# Editing a nanobody against ribosomal silencing factor RsfS

Target, RsfS from Saprospirales: MFESLSFNETIVESIREIKGKDIVLIDLRELHDRPTEFFIICSGDSHTQIKAIAENIHRRVKEFREELPYAVEGKEQSKWILMDYFSTVVHVFHPESREFYELEELWSDGRVKEYENED

Starting nanobody, numbered sequentially along the chain: QVQLVESGGGLVQAGDSLRLSCAASGRGFLFQGRGWFRQALGKEREFVAVIDWPGTNTYYTDSVKGRFTISRDNAKNTVYLQMNSLKPEDTAVYYCARLKDLPLEGVESPSEYDYWGQGTQVTVSS

Predicted starting complex, target first:
Amino acid sequence: MFESLSFNETIVESIREIKGKDIVLIDLRELHDRPTEFFIICSGDSHTQIKAIAENIHRRVKEFREELPYAVEGKEQSKWILMDYFSTVVHVFHPESREFYELEELWSDGRVKEYENED
Amino acid sequence: QVQLVESGGGLVQAGDSLRLSCAASGRGFLFQGRGWFRQALGKEREFVAVIDWPGTNTYYTDSVKGRFTISRDNAKNTVYLQMNSLKPEDTAVYYCARLKDLPLEGVESPSEYDYWGQGTQVTVSS
């Protein structure tokens, strides 16, 4: 399954494996002041799950796409983990932090794709 | 080659304005908060202002609130400090710093910042 997935699809499926929720992809490529080409945003319900989601993304992307992130930020507190893969930046949030920072509202002019939750 | 470079300091009179810039080179500064500290002669470095990387949340120390504005331009990887109504008490070396973590928590402590610029001198004469 992973072998046929695109880079962004590999990330989405990795989030789903750990039961990450409310997965959103924002396509920023048409925005003049874009910080990157894509955001992938999701939520975990605990600091432990947030770390596990980020670790699984790292493992699966390395395994099937042979890519490492440029940087991973926020692992210590695990309220908001950011994984910078250059063209795609992944945000793994605790729901309270996601609501507080409102990244989806800030980049609401991007093209948004929402993934249905599993289970 | 990753560094923070402050500019825009100088000698001005009380009541004047200055705009400081903090230019970052390298990707390691795009997705972190950035703050300004200042250090007057013989004093400890003190917090001035911080902005998160999306640019939506800011905090200021009380003595500059209403006079200073922090902003950022992520396309240029640059943070600005607009300093209006300058007072002699604002005289200091101003340092730009990268916040270690993504949440804006404990931001007044220098220990929450892991990368520092070389500083730019601001002198406000009466």
């Amino acid at each position: 399954m992973f072998e046929s997935l695109s880079f962004n699809e590999t990330i989405v499926e990795s989030i789903r494996e750990i039961k990450g929720k409310d997965i959103v992809l924002i396509d920023l490529r048409e925005l003049h002041d874009r910080p990157t080409e894509f955001f992938i945003i999701c939520s975990g319900d605990s600091h432990t799950q947030i770390k596990a989601i980020a670790e699984n993304i790292h493992r699966r992307v390395k395994e099937f796409r042979e890519e490492l992130p440029y940087a991973v930020e926020g692992k210590e507190q695990s309220k908001w983990i950011l994984m910078d893969y250059f063209s795609t930046v992944v945000h793994v949030f605790h729901p309270e932090s996601r609501e507080f920072y409102e990244l989806e509202e800030l980049w609401s002019d991007g093209r948004v794709k929402e993934y249905e939750n599993e289970d | 080659q990753v560094q923070l470079v402050e500019s825009g300091g100088g000698l001005v009179q009380a009541g004047d304005s200055l705009r400081l810039s903090c230019a970052a080179s390298g990707r390691g500064f795009l997705f972190q908060g950035r703050g300004w500290f200042r250090q007057a002669l013989g004093k400890e470095r003190e917090f001035v202002a911080v902005i998160d990387w999306p640019g939506t949340n800011t905090y200021y120390t009380d003595s500059v609130k209403g006079r200073f504005t922090i902003s950022r331009d992520n396309a240029k990887n640059t943070v600005y400090l607009q300093m209006n109504s300058l007072k002699p008490e604002d005289t200091a070396v101003y340092y730009c710093a990268r916040l270690k973590d993504l949440p804006l928590e404990g931001v007044e402590s220098p220990s929450e910042y892991d990368y520092w610029g070389q500083g730019t001198q601001v002198t406000v004469s009466s």

All structures and outcomes here are computed predictions, with no laboratory measurement behind them.

## 1. R27->M, W53->N and L104->V

The first mutant edits all three CDRs. R27 (CDR1) contacts target Y70, forms a salt bridge with D84 and hydrogen-bonds to the F86 backbone. W53 (CDR2) lies against target F39, W80, L82, H91, L103 and W107, while L104 (CDR3) grazes target Y101.

The mutant is expected to be a much weaker binder, and the starting design remains the running best. No reliable binding position emerges. Losing both a charge pair and a large aromatic group is a plausible cause, but the edits cannot be separated here.

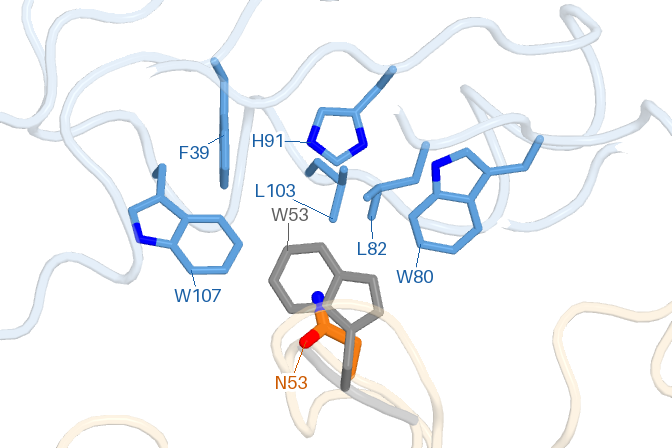
W53->N, overlaid on the starting pose, with the old side chain gray, the new one orange and target F39, W80, L82, H91, L103 and W107 blue. Throughout, dashed lines are the polar contacts of just the one model drawn; the description keeps to bonds found in a majority of the models.

## 2. P103->A

In CDR3, P103 lightly touches target Q77 and Y101. Alanine is predicted to be beneficial, and this mutant becomes the running best. A103 only brushes Y101, and binder Q32 stops packing against target E73, so the contacts do not explain the gain.

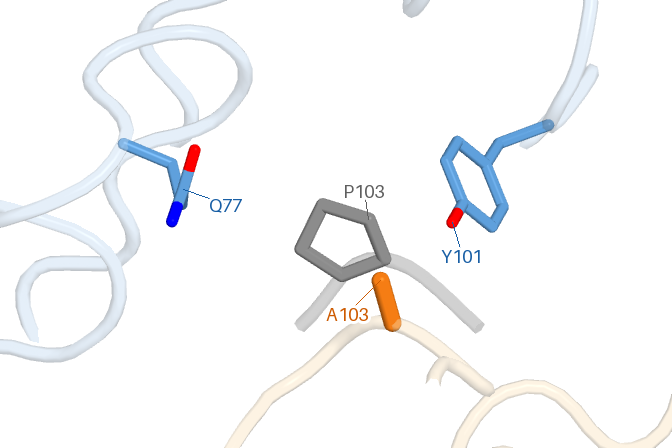
P103->A beside target Q77 and Y101.

## 3. G28->T

The backbone of G28, in CDR1, hydrogen-bonds to target Y70. The edit is predicted to be neutral and is not kept. T28 also hydrogen-bonds to Y70, suggesting room for a small polar side chain.

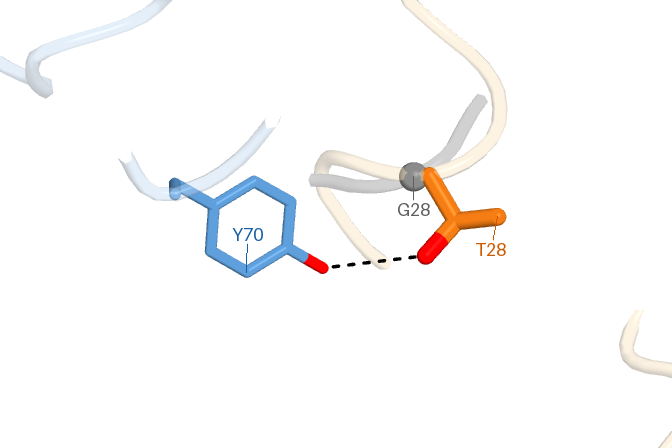
G28->T next to target Y70.

## 4. P54->Y

P54, in CDR2, rests against target W80 and L103. With tyrosine, the modelled interface deteriorates sharply, and the edit is dropped. The binder can no longer be placed with confidence. The bulky ring may not fit here, or the loop may need proline's constraint.

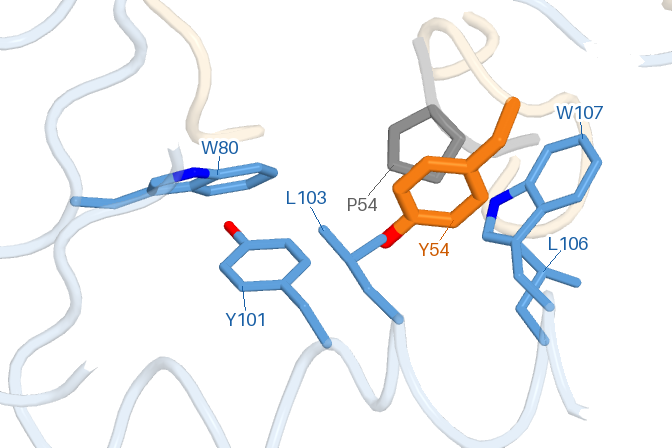
P54->Y among target W80, Y101, L103, L106 and W107.

## 5. F31->P

CDR1 residue F31 covers L82, D84 and V89 on the target's strands. Proline is predicted to impair binding severely and is discarded. P31 reaches only L82, the binder shifts, and the hydrogen bond from G28 to target Y70 disappears. Proline probably covers too little of this largely hydrophobic patch and may also distort the loop.

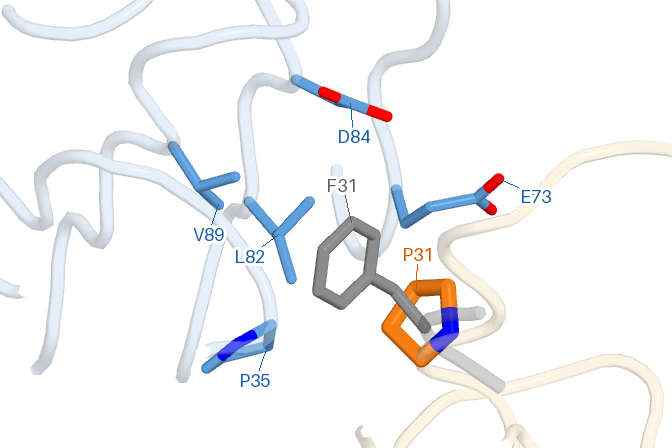
F31->P with target P35, E73, L82, D84 and V89.

## 6. K100->R

Binder K100, in CDR3, has only marginal contact with target E73. The modelled interface is essentially unchanged, so the running best stands. R100 keeps the positive charge and remains peripheral. A salt bridge between binder E105 and target K79 appears without an evident benefit.

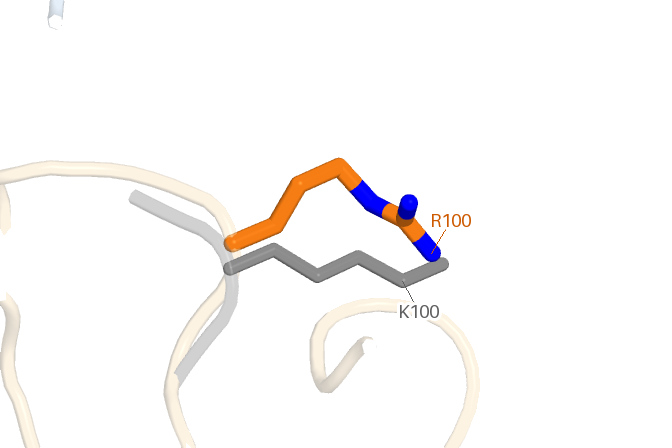
K100->R, with no target residue near enough to draw.

## 7. R27->W

This mutant replaces only the CDR1 arginine that engages target Y70, D84 and F86. It is a far poorer predicted binder and is set aside. W27 still lies against Y70 but loses both the D84 salt bridge and the hydrogen bond to the F86 backbone. The site appears to need arginine's charge and hydrogen-bonding reach, which would also fit the result for the mutant containing M27.

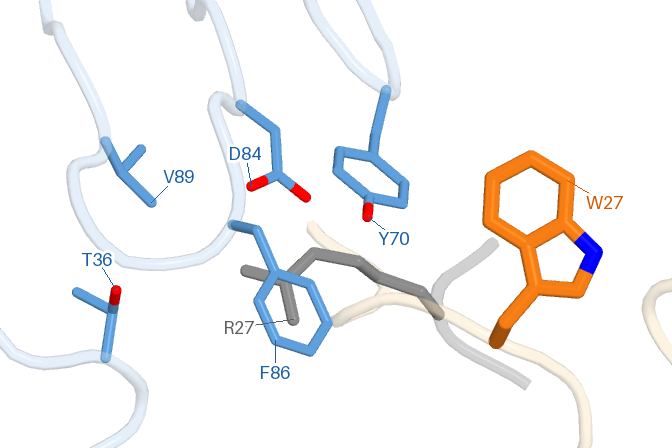
R27->W near target T36, Y70, D84, F86 and V89.

## 8. W53->T

In the running best, W53 spans target F39, W80, L82, H91 and L103, where strands meet a helix. Threonine is predicted to be strongly deleterious, and tryptophan stays. T53 merely grazes target L106, while binder F31 picks up target F39 and H91 and leaves D84. A small polar residue probably cannot fill this hydrophobic site, as may also be true of N53 in the first mutant.

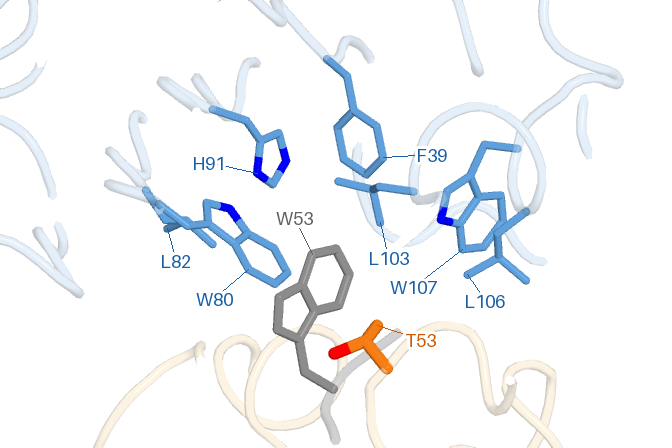
W53->T amid target F39, W80, L82, H91, L103, L106 and W107.

## 9. L102->P

L102, in CDR3, sits against target E73, W80 and L82. The modelled interface improves, making this mutant the running best. P102 keeps E73 and W80 but gives up L82. Elsewhere, binder Q32, D101 and A103 now pack against target E73, Q77 and Y101, respectively. Proline may hold CDR3 in a shape that seats its neighbours better.

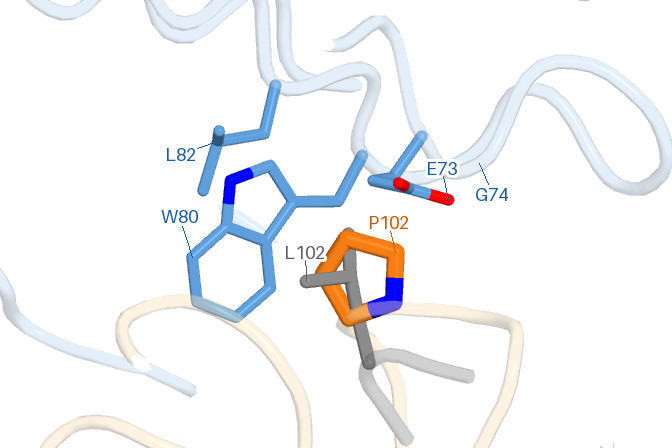
L102->P facing target E73, G74, W80 and L82.

## 10. D52->N

CDR2 residue D52 just reaches target Y101. Removing its charge leaves predicted binding about the same, and the edit is not carried forward. N52 skims target W80 and Y101, so the charge seems to matter little at this lightly engaged position.

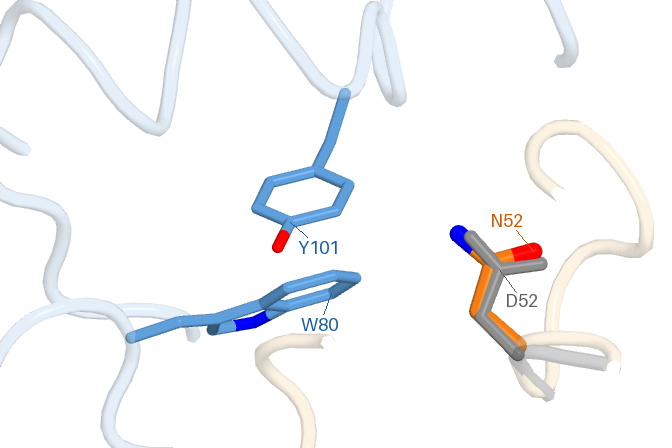
D52->N alongside target W80 and Y101.

## 11. D101->N, P102->L and S111->E

All three edits fall in CDR3. D101 packs against target Q77, P102 against target E73 and W80, and S111 has no consistent partner.

The combination is expected to be a weaker binder, so the running best holds. N101 only brushes Q77, and E111 finds no steady partner. L102 regains target L82, but binder Q32 and A103 lose their packing against target E73 and Y101. This reverses much of what came with proline, making P102->L a suspect, though this mutant does not isolate it.

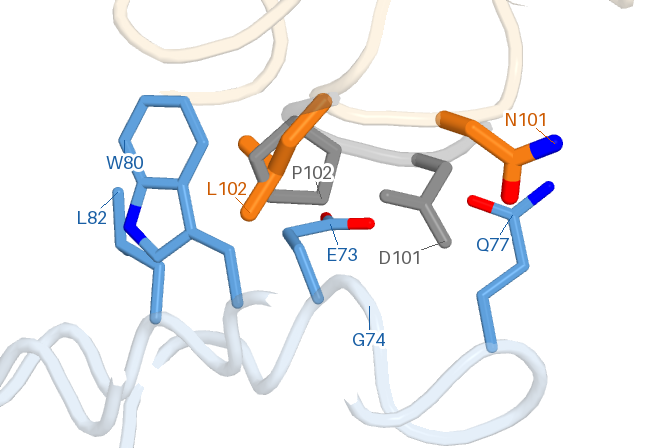
P102->L and D101->N with target E73, G74, Q77, W80 and L82.

## 12. A103->W

Binder A103 now nestles against target Y101. Tryptophan is predicted to impair binding greatly and is not retained. The mutant has no dependable modelled position on the target. Since alanine also outperforms proline here, the space probably suits a very small side chain.

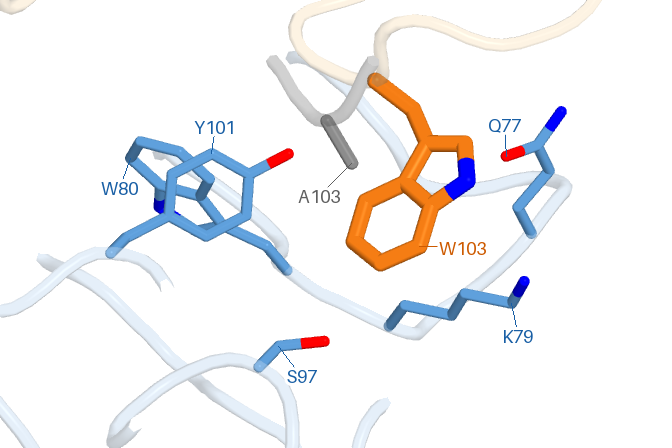
A103->W surrounded by target Q77, K79, W80, S97 and Y101.

## 13. P102->N

The edit puts a polar residue in place of the proline touching target E73 and W80. The result is a much poorer predicted binder, and proline remains. N102 keeps both contacts and adds a hydrogen bond to the W80 backbone, yet binder D101 and E105 stop packing against target Q77 and K79. The new bond apparently cannot make up for a less constrained loop.

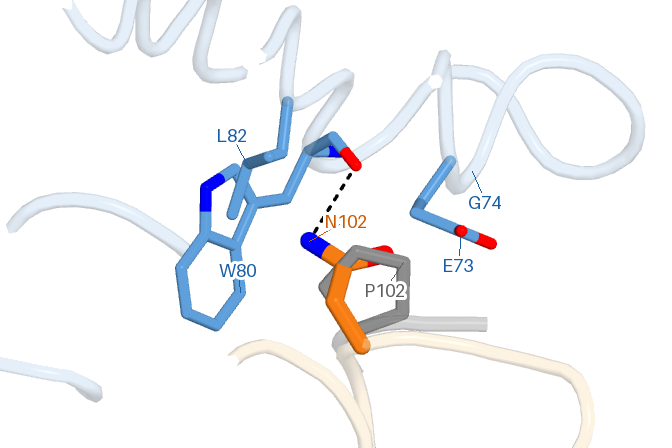
P102->N beside target E73, G74, W80 and L82.

## 14. Q32->S, D101->N and E112->Q

Q32, in CDR1, touches and hydrogen-bonds to target E73. In CDR3, D101 lies against target Q77, which E112 barely reaches.

This mutant is expected to be a stronger binder, and all three edits enter the running best. S32 has no steady target contact, while binder R98 forms a salt bridge with E73. N101 contacts target G74 as well as Q77, and Q112 hydrogen-bonds to Q77. The shorter serine may make way for R98, and neutral amides may suit a region containing target E73 and E76 better than acids do. No single edit can be credited, and D101->N also occurs in the poorer mutant 11.

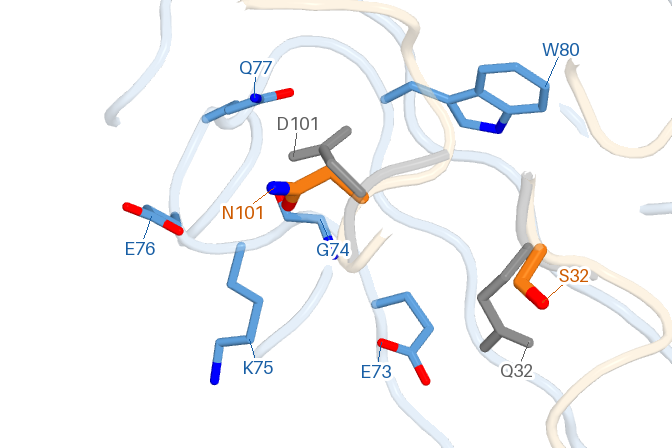
D101->N and Q32->S near target E73, G74, K75, E76, Q77 and W80.

## 15. S111->E

S111, in CDR3, makes no lasting contact with the target. Glutamate is predicted to be neutral, and the running best keeps serine. E111 likewise stays out of the interface, suggesting that it contributes little to the decline in mutant 11.

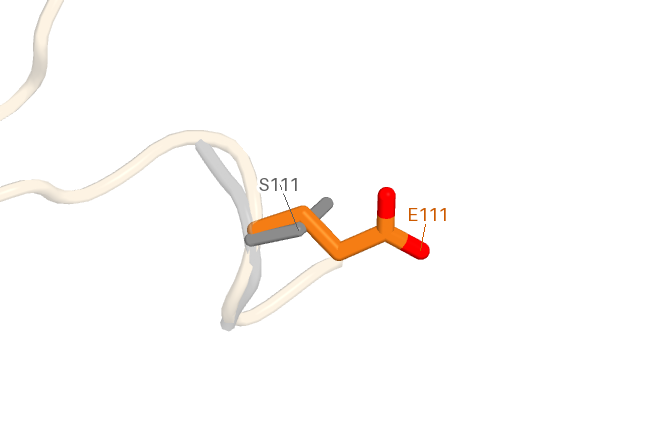
S111->E, with no target residue close enough to show.

## 16. P102->L

Leucine alone now replaces the proline resting on target E73 and W80. The modelled interface deteriorates markedly, and the edit is rejected. L102 again reaches target L82, but the salt bridge from binder R98 to target E73 is lost, as is the contact from N101 to target G74. With both leucine and asparagine faring worse, proline's value probably lies in shaping CDR3.

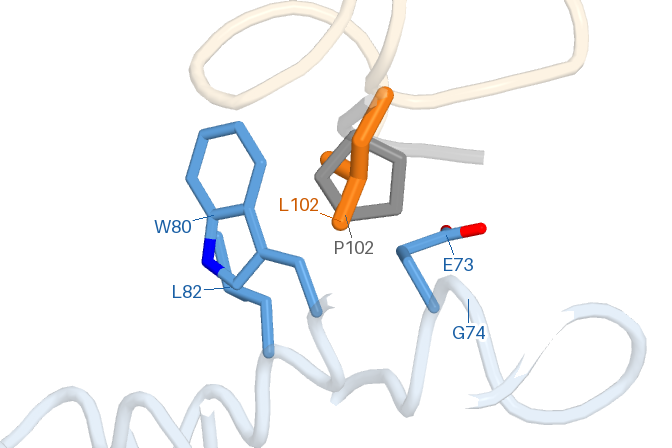
P102->L against target E73, G74, W80 and L82.

## What the predictions favor

The overall best is mutant 14, which carries Q32->S, D101->N, L102->P, P103->A and E112->Q. It has a confidently modelled interface and is expected to be a much stronger binder than the starting design.

Final sequence: QVQLVESGGGLVQAGDSLRLSCAASGRGFLFSGRGWFRQALGKEREFVAVIDWPGTNTYYTDSVKGRFTISRDNAKNTVYLQMNSLKPEDTAVYYCARLKNPALEGVESPSQYDYWGQGTQVTVSS

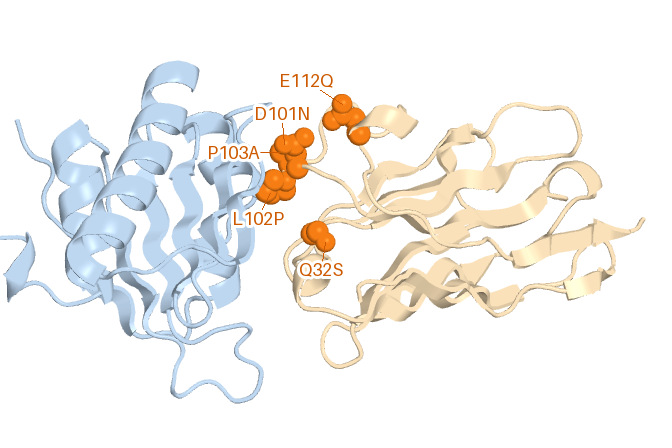
The final complex, with the target pale blue, the binder pale orange and side chains that differ from the start as orange spheres.

The predictions favor aromatic side chains over the target's hydrophobic strands: binder F31 on target L82 and V89, and W53 on target F39, W80 and L82 and the helical L103. Beside them, binder R27 supplies a positive charge for target D84 and a hydrogen bond to the F86 backbone.

In CDR3, they favor a rigid P102 against target E73 and W80, followed by a small A103 against target W80 and Y101. Polar contacts complete the modelled interface, with binder R98 and E105 pairing with target E73 and K79, and N101 and Q112 meeting target Q77. The two amides are supported only as a group with S32.

The edits to avoid, by these predictions, shrink binder F31 or W53, remove the charge of R27, put large aromatics at 54 or 103, or replace P102, even with a residue that adds a contact. Binder positions 28, 52, 100 and 111 tolerate the substitutions tried, with no predicted gain.